How can a small protein grip a surface that mixes oily side chains with negative charge? The target, bacterial Immunity protein 51, offers strands bearing hydrophobic residues, bordered by loops rich in aspartate and glutamate. A binder has to cover the nonpolar surface while compensating any polar groups that it takes out of water.

Target sequence: MDYKNINKRIAPFTLLVFDEDPQKVRGSLIYYPDGEYRQEVFDTREDEGVEGNGYDWASLALVFLEEKMPELSDAIDFDPEGSMFCAYSSNVDALARFALGLKEFCDDIDTMKDLFSRAELD

The starting design is a 63-residue minibinder that meets the target with two helices and the loop between them.

Starting sequence: SLPKIRRYIDVLRKTIRLLGMAIFGYKPGSSNSDITEEEIRLLIAAIQRTAKRLADEIDRELQ

This is the structural model for those sequences.
């Protein structure tokens, strides 16, 4: 897959690919929540303490992974700590496919709200 | 609050590591082949923003 232009397609997410060692290729898909992008989705559960932070984005991304792209579950690891969203993989092609799917999912606010209603909170 | 301080420190640690990998590569003496200036600037901005949030939160704890 050609990764050079993917970041234009998946904004506000950013895919970083570290491939200088072919034996240890690594991908990081990152996003720093800003309290604005798709915040209305997280606000549907504000009364449960949901803020739209990195934990909440990981909870949403996990339900998306499990329901819509379960074949990638073994390749994708989430790090929800702090105020940032981060997903890791040594399989960069899988991470890129996940990023494209996640972006398309996030373009459909009604589907986001539906899936988030089933997300397990930390 | 202490949980927010811990989270900001964690974000800084992870973002600085990503920046180091982007500039210097994963091995001694190598350079990263595909990391762009725009991606580096994004990481720098995240560091600056998070450092300010950390400082503000520590100031709140000291008052």
């Amino acid at each position: 897959m050609d990764y050079k232009n993917i970041n234009k397609r998946i904004a506000p997410f950013t895919l970083l690919v570290f491939d200088e060692d072919p034996q240890k290729v690594r991908g990081s898909l990152i996003y720093y929540p800003d309290g604005e992008y798709r915040q209305e989705v997280f606000d549907t559960r504000e009364d449960e303490g949901v803020e739209g932070n990195g934990y909440d984005w990981a909870s949403l991304a996990l339900v998306f992974l499990e329901e819509k792209m379960p074949e990638l579950s073994d390749a994708i690891d989430f790090d929800p700590e702090g105020s940032m969203f981060c997903a890791y993989s040594s399989n960069v092609d899988a991470l890129a496919r996940f990023a494209l799917g996640l972006k398309e999912f996030c373009d459909d606010i009604d589907t986001m709200k539906d899936l988030f209603s089933r997300a397990e909170l930390d | 609050s202490l949980p927010k301080i811990r989270r900001y420190i964690d974000v800084l640690r992870k973002t600085i590591r990503l920046l180091g990998m982007a500039i210097f590569g994963y091995k001694p003496g190598s350079s990263n082949s595909d990391i762009t200036e725009e991606e580096i600037r994004l990481l720098i901005a995240a560091i600056q923003r998070t450092a300010k949030r950390l400082a503000d939160e520590i100031d709140r704890e000291l008052q």

All structures and binding outcomes described here are computed, not measured. Each mutant is made from the running best, initially the starting design, and compared with it.

Problem: What does N32L, in the binder's loop, do to binding?

Solution: It is expected to reduce affinity. Asn32 lies against target Phe18 and hydrogen-bonds to target Glu20. A leucine side chain cannot make that bond, which may be the cost, although the mutant has no reliable modelled placement to inspect.

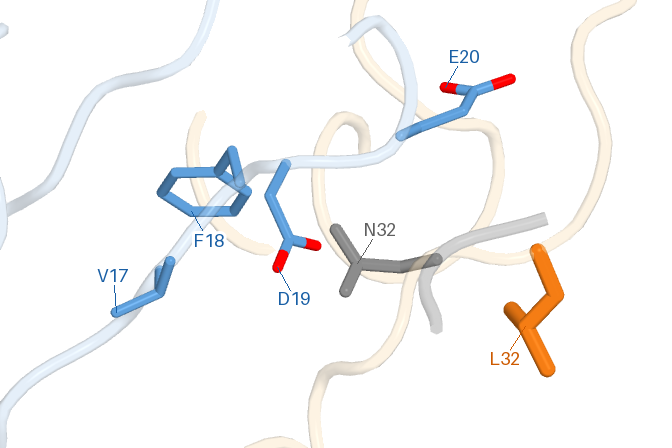
N32L beside target Phe18 and Glu20, with the old side chain gray, the new one orange and target residues blue. The close-ups each come from a single predicted structure, whose polar contacts are dashed; only those that persist from model to model count as bonds in the text.

Problem: How does L42W, in the binder's second helix, fare?

Solution: Predicted affinity is lower. Leu42 rests on target Thr14 and Tyr32. Tryptophan is also hydrophobic, but its double ring may be too bulky for that space. How the mutant would dock is uncertain.

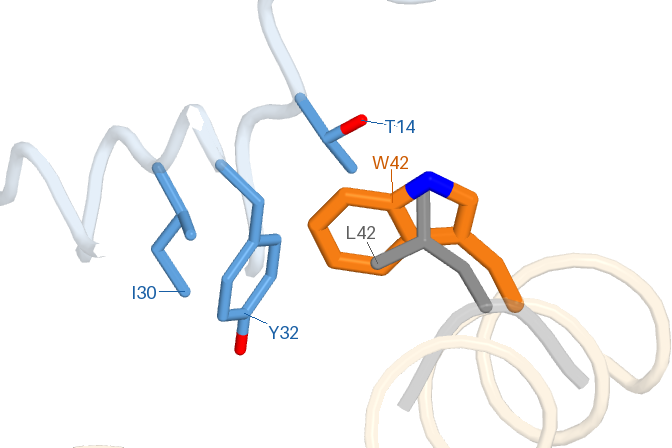
L42W with target Thr14, Ile30 and Tyr32.

Problem: T15I exchanges a polar side chain for a nonpolar one in the binder's first helix. What follows?

Solution: The edit is predicted to be damaging. Thr15 hydrogen-bonds to target Tyr32, and isoleucine keeps threonine's branched shape without its hydroxyl. Losing the bond is a plausible cause, though the model settles on no clear arrangement for this complex.

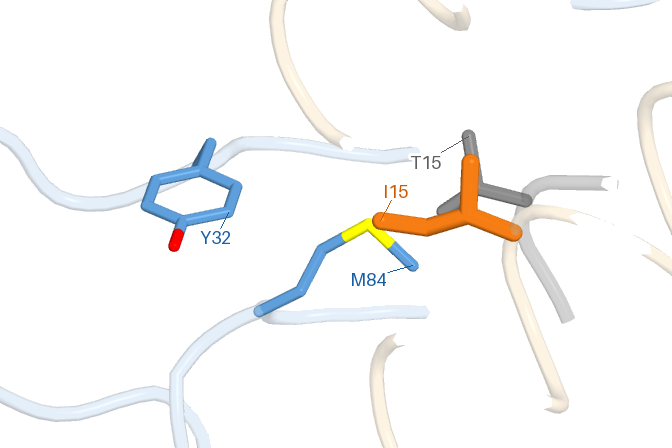
T15I near target Tyr32 and Met84.

Problem: What is the effect of D10Y, also in the first helix?

Solution: By the model, this mutant is less likely to bind. Asp10 only grazes target Glu81, and the tyrosine version cannot be placed with confidence. Removing an acid near another acid might seem helpful, so the contacts do not explain the result.

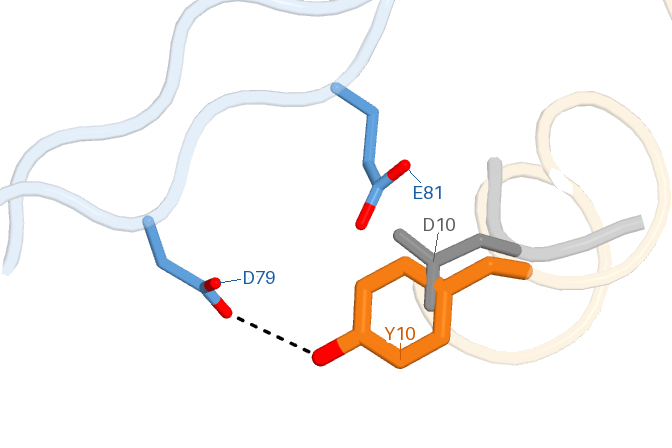
D10Y alongside target Asp79 and Glu81.

Problem: A22E adds a charge to the first helix. How does the mutant compare?

Solution: Its predicted affinity is lower. Ala22 sits just within reach of target Phe18. The mutant yields no dependable complex, but there may be little room for a longer side chain beside that ring, which is also a poor partner for a carboxylate.

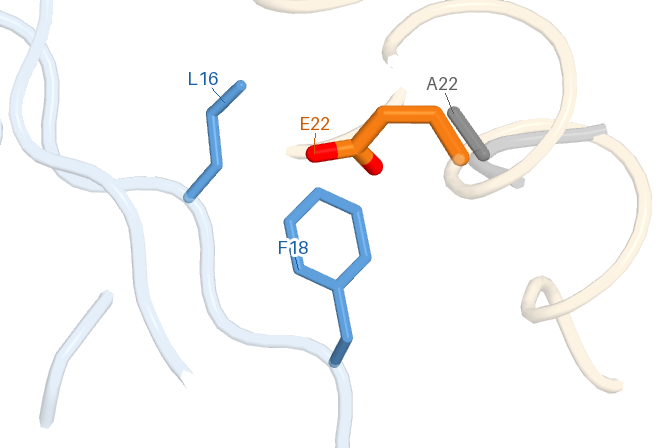
A22E with target Leu16 and Phe18.

Problem: What happens when L18I replaces a first-helix leucine with its isomer?

Solution: The edit is expected to reduce affinity greatly. Leu18 lies on target Leu16 and Phe18, in the hydrophobic part of the site. Isoleucine branches closer to the backbone and may fit differently, but without a trustworthy mutant structure the size of the penalty is unexplained.

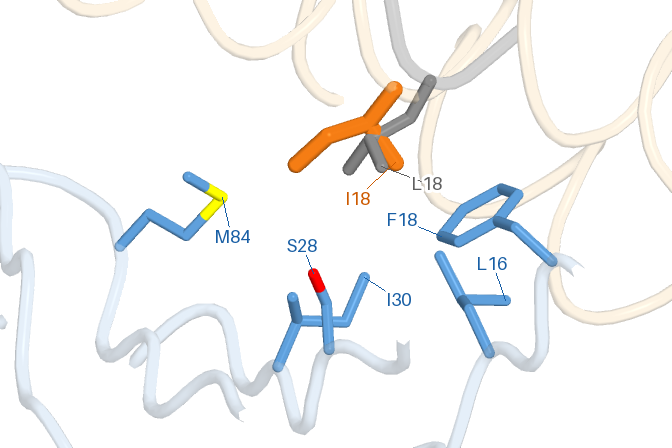
L18I among target Leu16, Phe18, Ile30 and Met84.

Problem: G25S adds a small side chain at the end of the first helix. What is the result?

Solution: It is predicted to be advantageous. Gly25 hardly meets target Glu20, whereas Ser25 hydrogen-bonds to the backbone of target Asp19 and Glu20, probably anchoring this end of the helix. Nearby, binder Phe24 settles against target Glu20, and binder Lys27 trades contact with target Asp21 for a salt bridge to target Asp19. Binder Tyr26 loses some packing. G25S is carried forward.

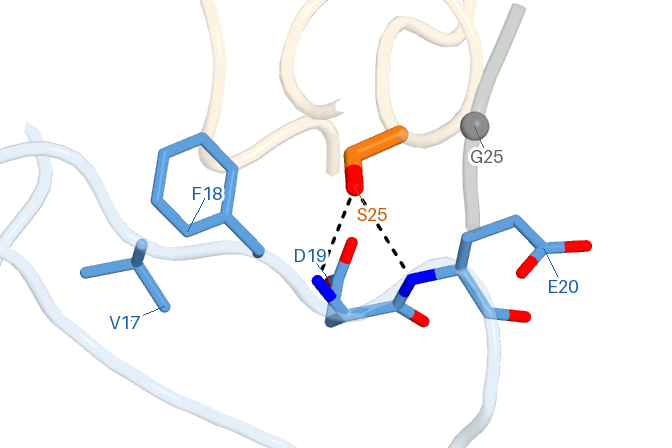
G25S next to target Phe18, Asp19 and Glu20.

Problem: R7D reverses a charge early in the first helix. How does binding respond?

Solution: Predicted affinity is much higher. In the running best, Arg7 forms a salt bridge with target Glu51 and touches target Gly82. Asp7 gives up the bridge but hydrogen-bonds to the backbone of target Gly82 and Ser83, and to that serine's side chain. These bonds appear to outweigh repulsion from nearby target Glu81. Binder Leu18 also gains contact with target Ile30. R7D joins G25S in the running best.

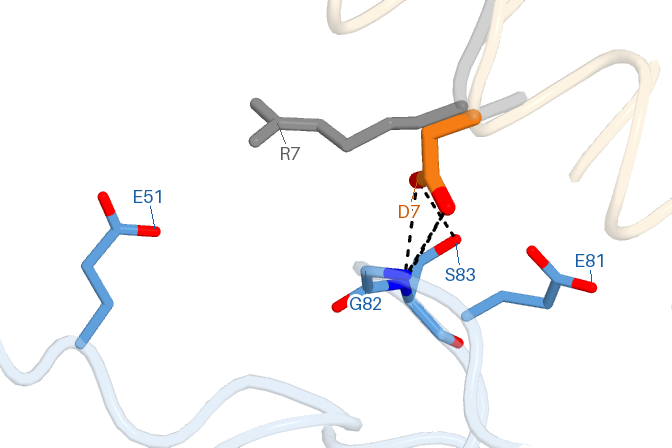
R7D with target Glu51, Glu81, Gly82 and Ser83.

Problem: What comes of K14L, midway along the first helix?

Solution: The model makes this mutant less likely to bind. Lys14 forms salt bridges with target Asp79 and Glu81, bonds to the backbone of the former and leans on target Met84. Leucine touches target Met84 and Cys86, but this nonpolar contact apparently cannot repay the loss of the charged amine.

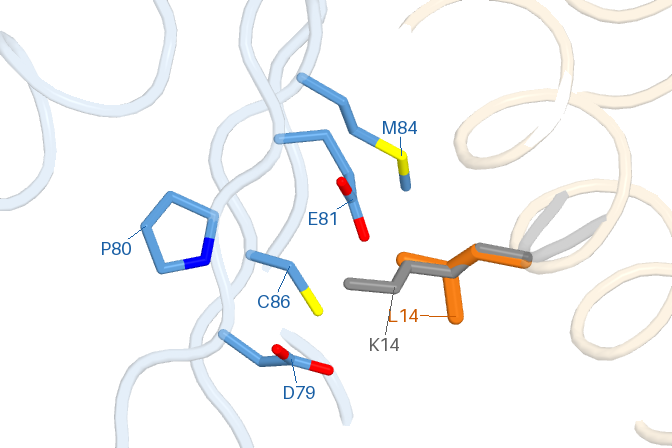
K14L near target Asp79, Glu81, Met84 and Cys86.

Problem: E39D shortens an acidic side chain in the second helix. What does that do?

Solution: The edit is predicted to be tolerated, with no clear gain. Glu39 hydrogen-bonds to target Asn7 and contacts target Leu16. Aspartate keeps only the leucine contact, suggesting that the bond contributes little. The running best retains Glu39.

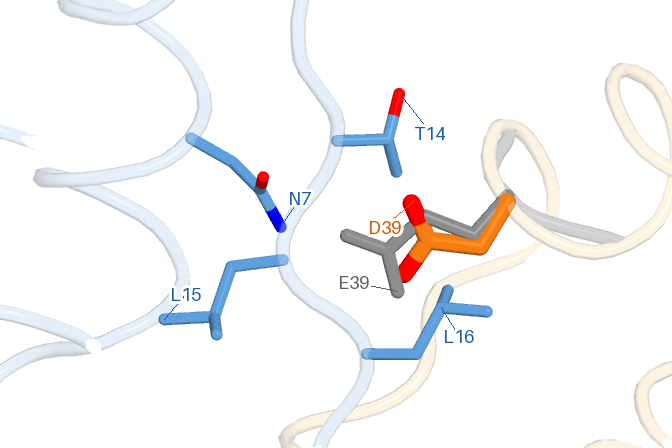
E39D beside target Asn7 and Leu16.

Problem: How does D7Y, which puts an aromatic ring in the first helix, compare?

Solution: It is predicted to be severely damaging. Tyr7 reaches target Asn53 and Tyr55 and bonds to the backbone of target Gly54 and Ser83. However, aspartate's bonds to target Gly82 and the Ser83 side chain disappear, and binder Leu18 loses contact with target Leu16. The large ring may shift the helix from its preferred seat. Asp7 stays.

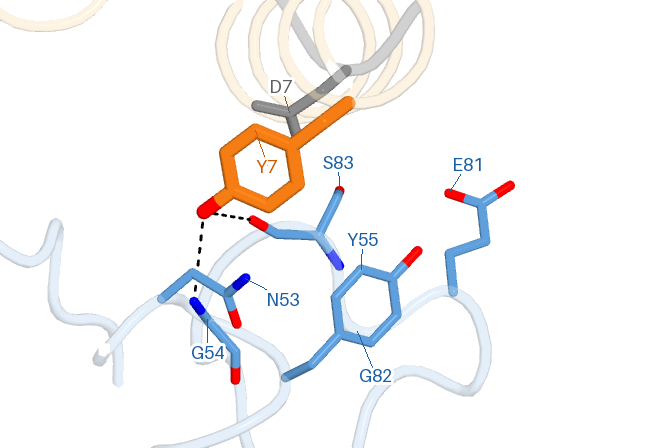
D7Y with target Asn53, Gly54, Tyr55, Gly82 and Ser83.

Problem: What does A22I, a nonpolar edit in the first helix, bring?

Solution: Affinity is expected to fall. Isoleucine presses on target Phe18, which alanine only brushes, but binder Ser25 exchanges its bonds to the backbone of target Asp19 and Glu20 for one to the Glu20 side chain. Together with A22E, this suggests that position 22 needs to stay small.

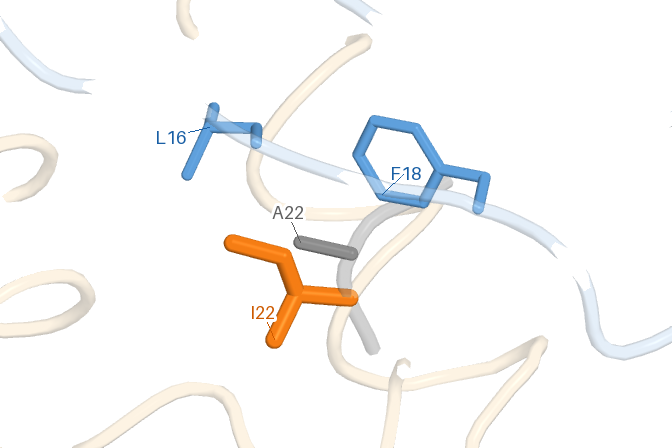
A22I next to target Leu16 and Phe18.

Problem: R49E reverses a charge in the second helix. What is the outcome?

Solution: Predicted affinity is about the same. Arg49 has only a glancing contact with target Tyr32, and glutamate finds no lasting partner. The position seems too peripheral for its charge to matter much, and the edit is not kept.

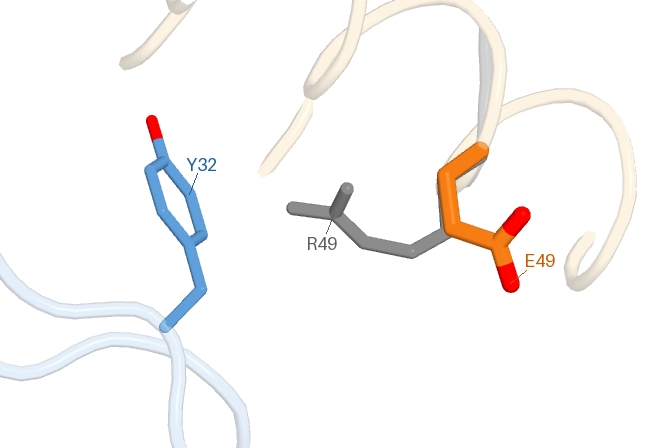
R49E with target Tyr32.

Problem: What happens when D34N turns an acid into an amide in the binder's loop?

Solution: The edit is expected to enhance affinity. Asp34 touches target Val17 but sits near the like charge of target Asp19. Asparagine keeps the valine contact and hydrogen-bonds to that aspartate, so relief of repulsion is a likely reason. D34N enters the running best alongside R7D and G25S.

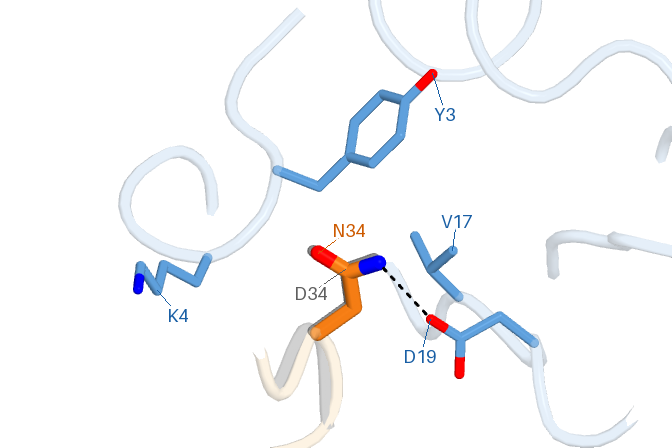
D34N near target Val17 and Asp19.

Problem: How does F24K, late in the first helix, affect binding?

Solution: Modelled affinity is essentially unchanged. Phenylalanine and lysine both lie against target Glu20, and the lysine forms no salt bridge with it. Merely placing a positive charge near an acid seems to earn little. Phe24 remains.

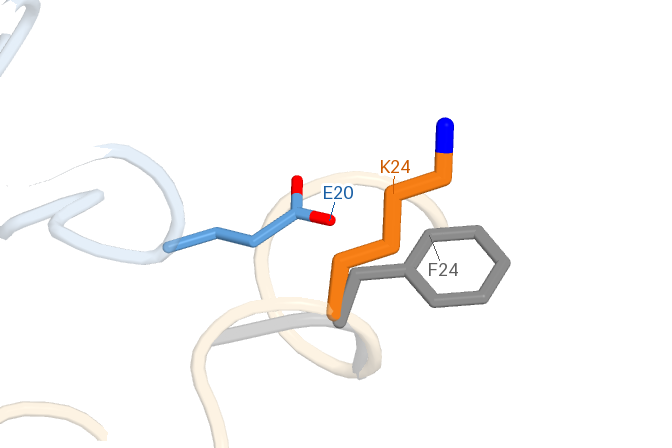
F24K beside target Glu20.

Problem: L18V puts a smaller hydrophobic residue in the first helix. How does it fare?

Solution: The model predicts that it is tolerated. Leu18 now touches target Leu16, Phe18 and Ile30, while valine reaches only the phenylalanine. Valine branches just as isoleucine does, so branching alone cannot explain L18I. The edits acquired since may make this position more forgiving, but that is untested. Leu18 is retained.

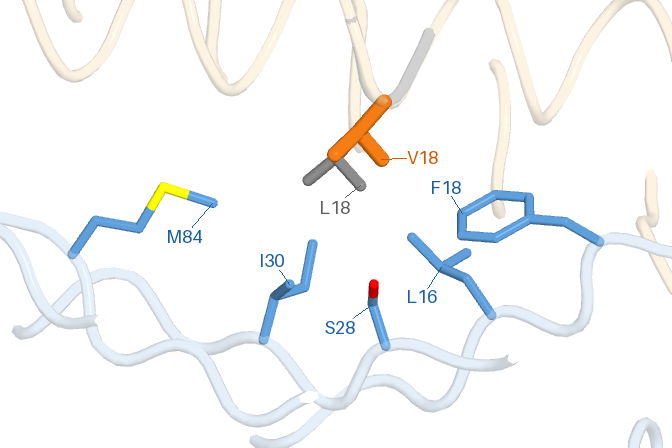
L18V among target Leu16, Phe18 and Ile30.

Problem: What is the effect of N34L in the binder's loop?

Solution: By the model, the mutant is about as likely to bind. Leucine loses the hydrogen bond to target Asp19 but rests against target Tyr3, Val17 and Asp19. Since both neutral residues serve, the benefit of D34N probably comes mainly from removing the charge. The running best keeps Asn34.

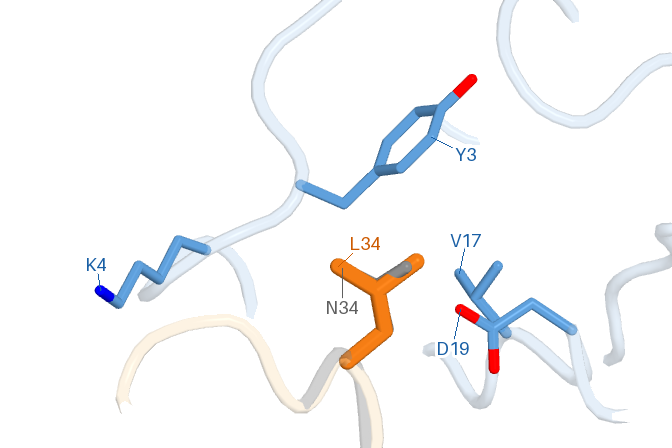
N34L with target Tyr3, Val17 and Asp19.

Problem: I35R places a positive charge in the binder's loop. What follows?

Solution: Predicted affinity is far lower. Ile35 covers target Leu16, Val17 and Phe18. Arginine keeps only the valine among these, turning to target Tyr3 and a salt bridge with target Asp19, while binder Lys27 loses its own bridge to that acid. The mutant seems to surrender hydrophobic packing just to exchange one salt bridge for another.

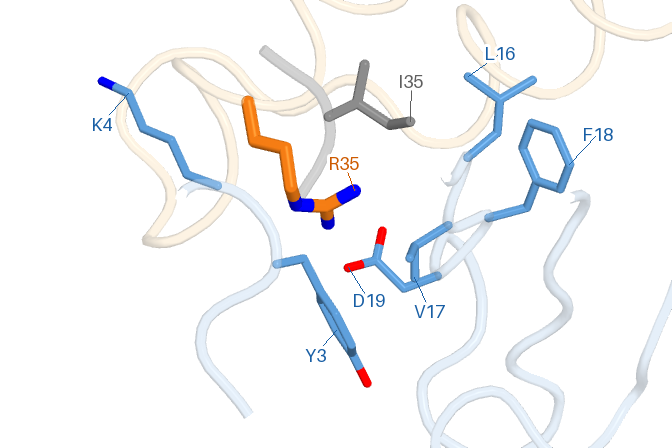
I35R near target Tyr3, Leu16, Val17, Phe18 and Asp19.

The best design in the series carries R7D, G25S and D34N. Its interface is confidently modelled, and it is predicted to be far more likely to bind than the starting design.

Final sequence: SLPKIRDYIDVLRKTIRLLGMAIFSYKPGSSNSNITEEEIRLLIAAIQRTAKRLADEIDRELQ

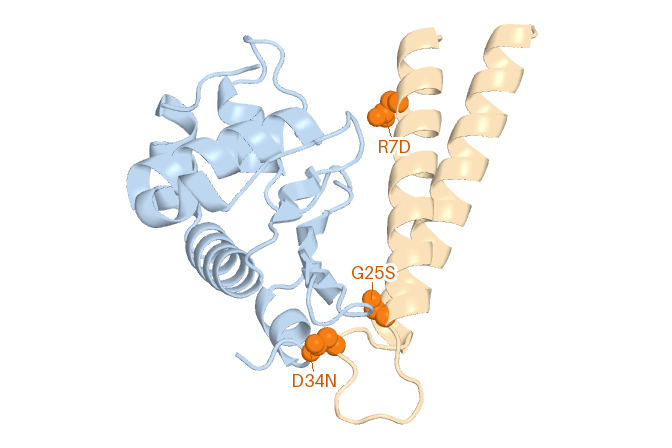
The final complex, with the target pale blue, the binder pale orange and the side chains changed by R7D, G25S and D34N as orange spheres.

For this target, the predictions favor a hydrophobic centre held between well-placed polar groups. Binder positions 18 and 35 cover the strand bearing target Leu16 and Phe18 and are suited to nonpolar side chains: isoleucine at 35, and leucine or, in the final setting, valine at 18. On either side, binder Asp7 and Ser25 use short polar side chains where hydrogen bonds to the target's loop backbone are within reach. The models also prefer lysine at binder position 14, facing target Asp79 and Glu81, threonine at 15, facing target Tyr32, and a neutral residue at 34, beside target Asp19.

The predictions most strongly disfavor tyrosine at binder position 7, arginine at 35 and, at least in the starting design, isoleucine at 18. They also argue against enlarging binder Ala22 or Leu42, replacing binder Lys14, Thr15 or Asn32 with a hydrocarbon side chain, or putting tyrosine at position 10. A new contact appears worthwhile only when it is worth more than the packing and hydrogen bonds it displaces.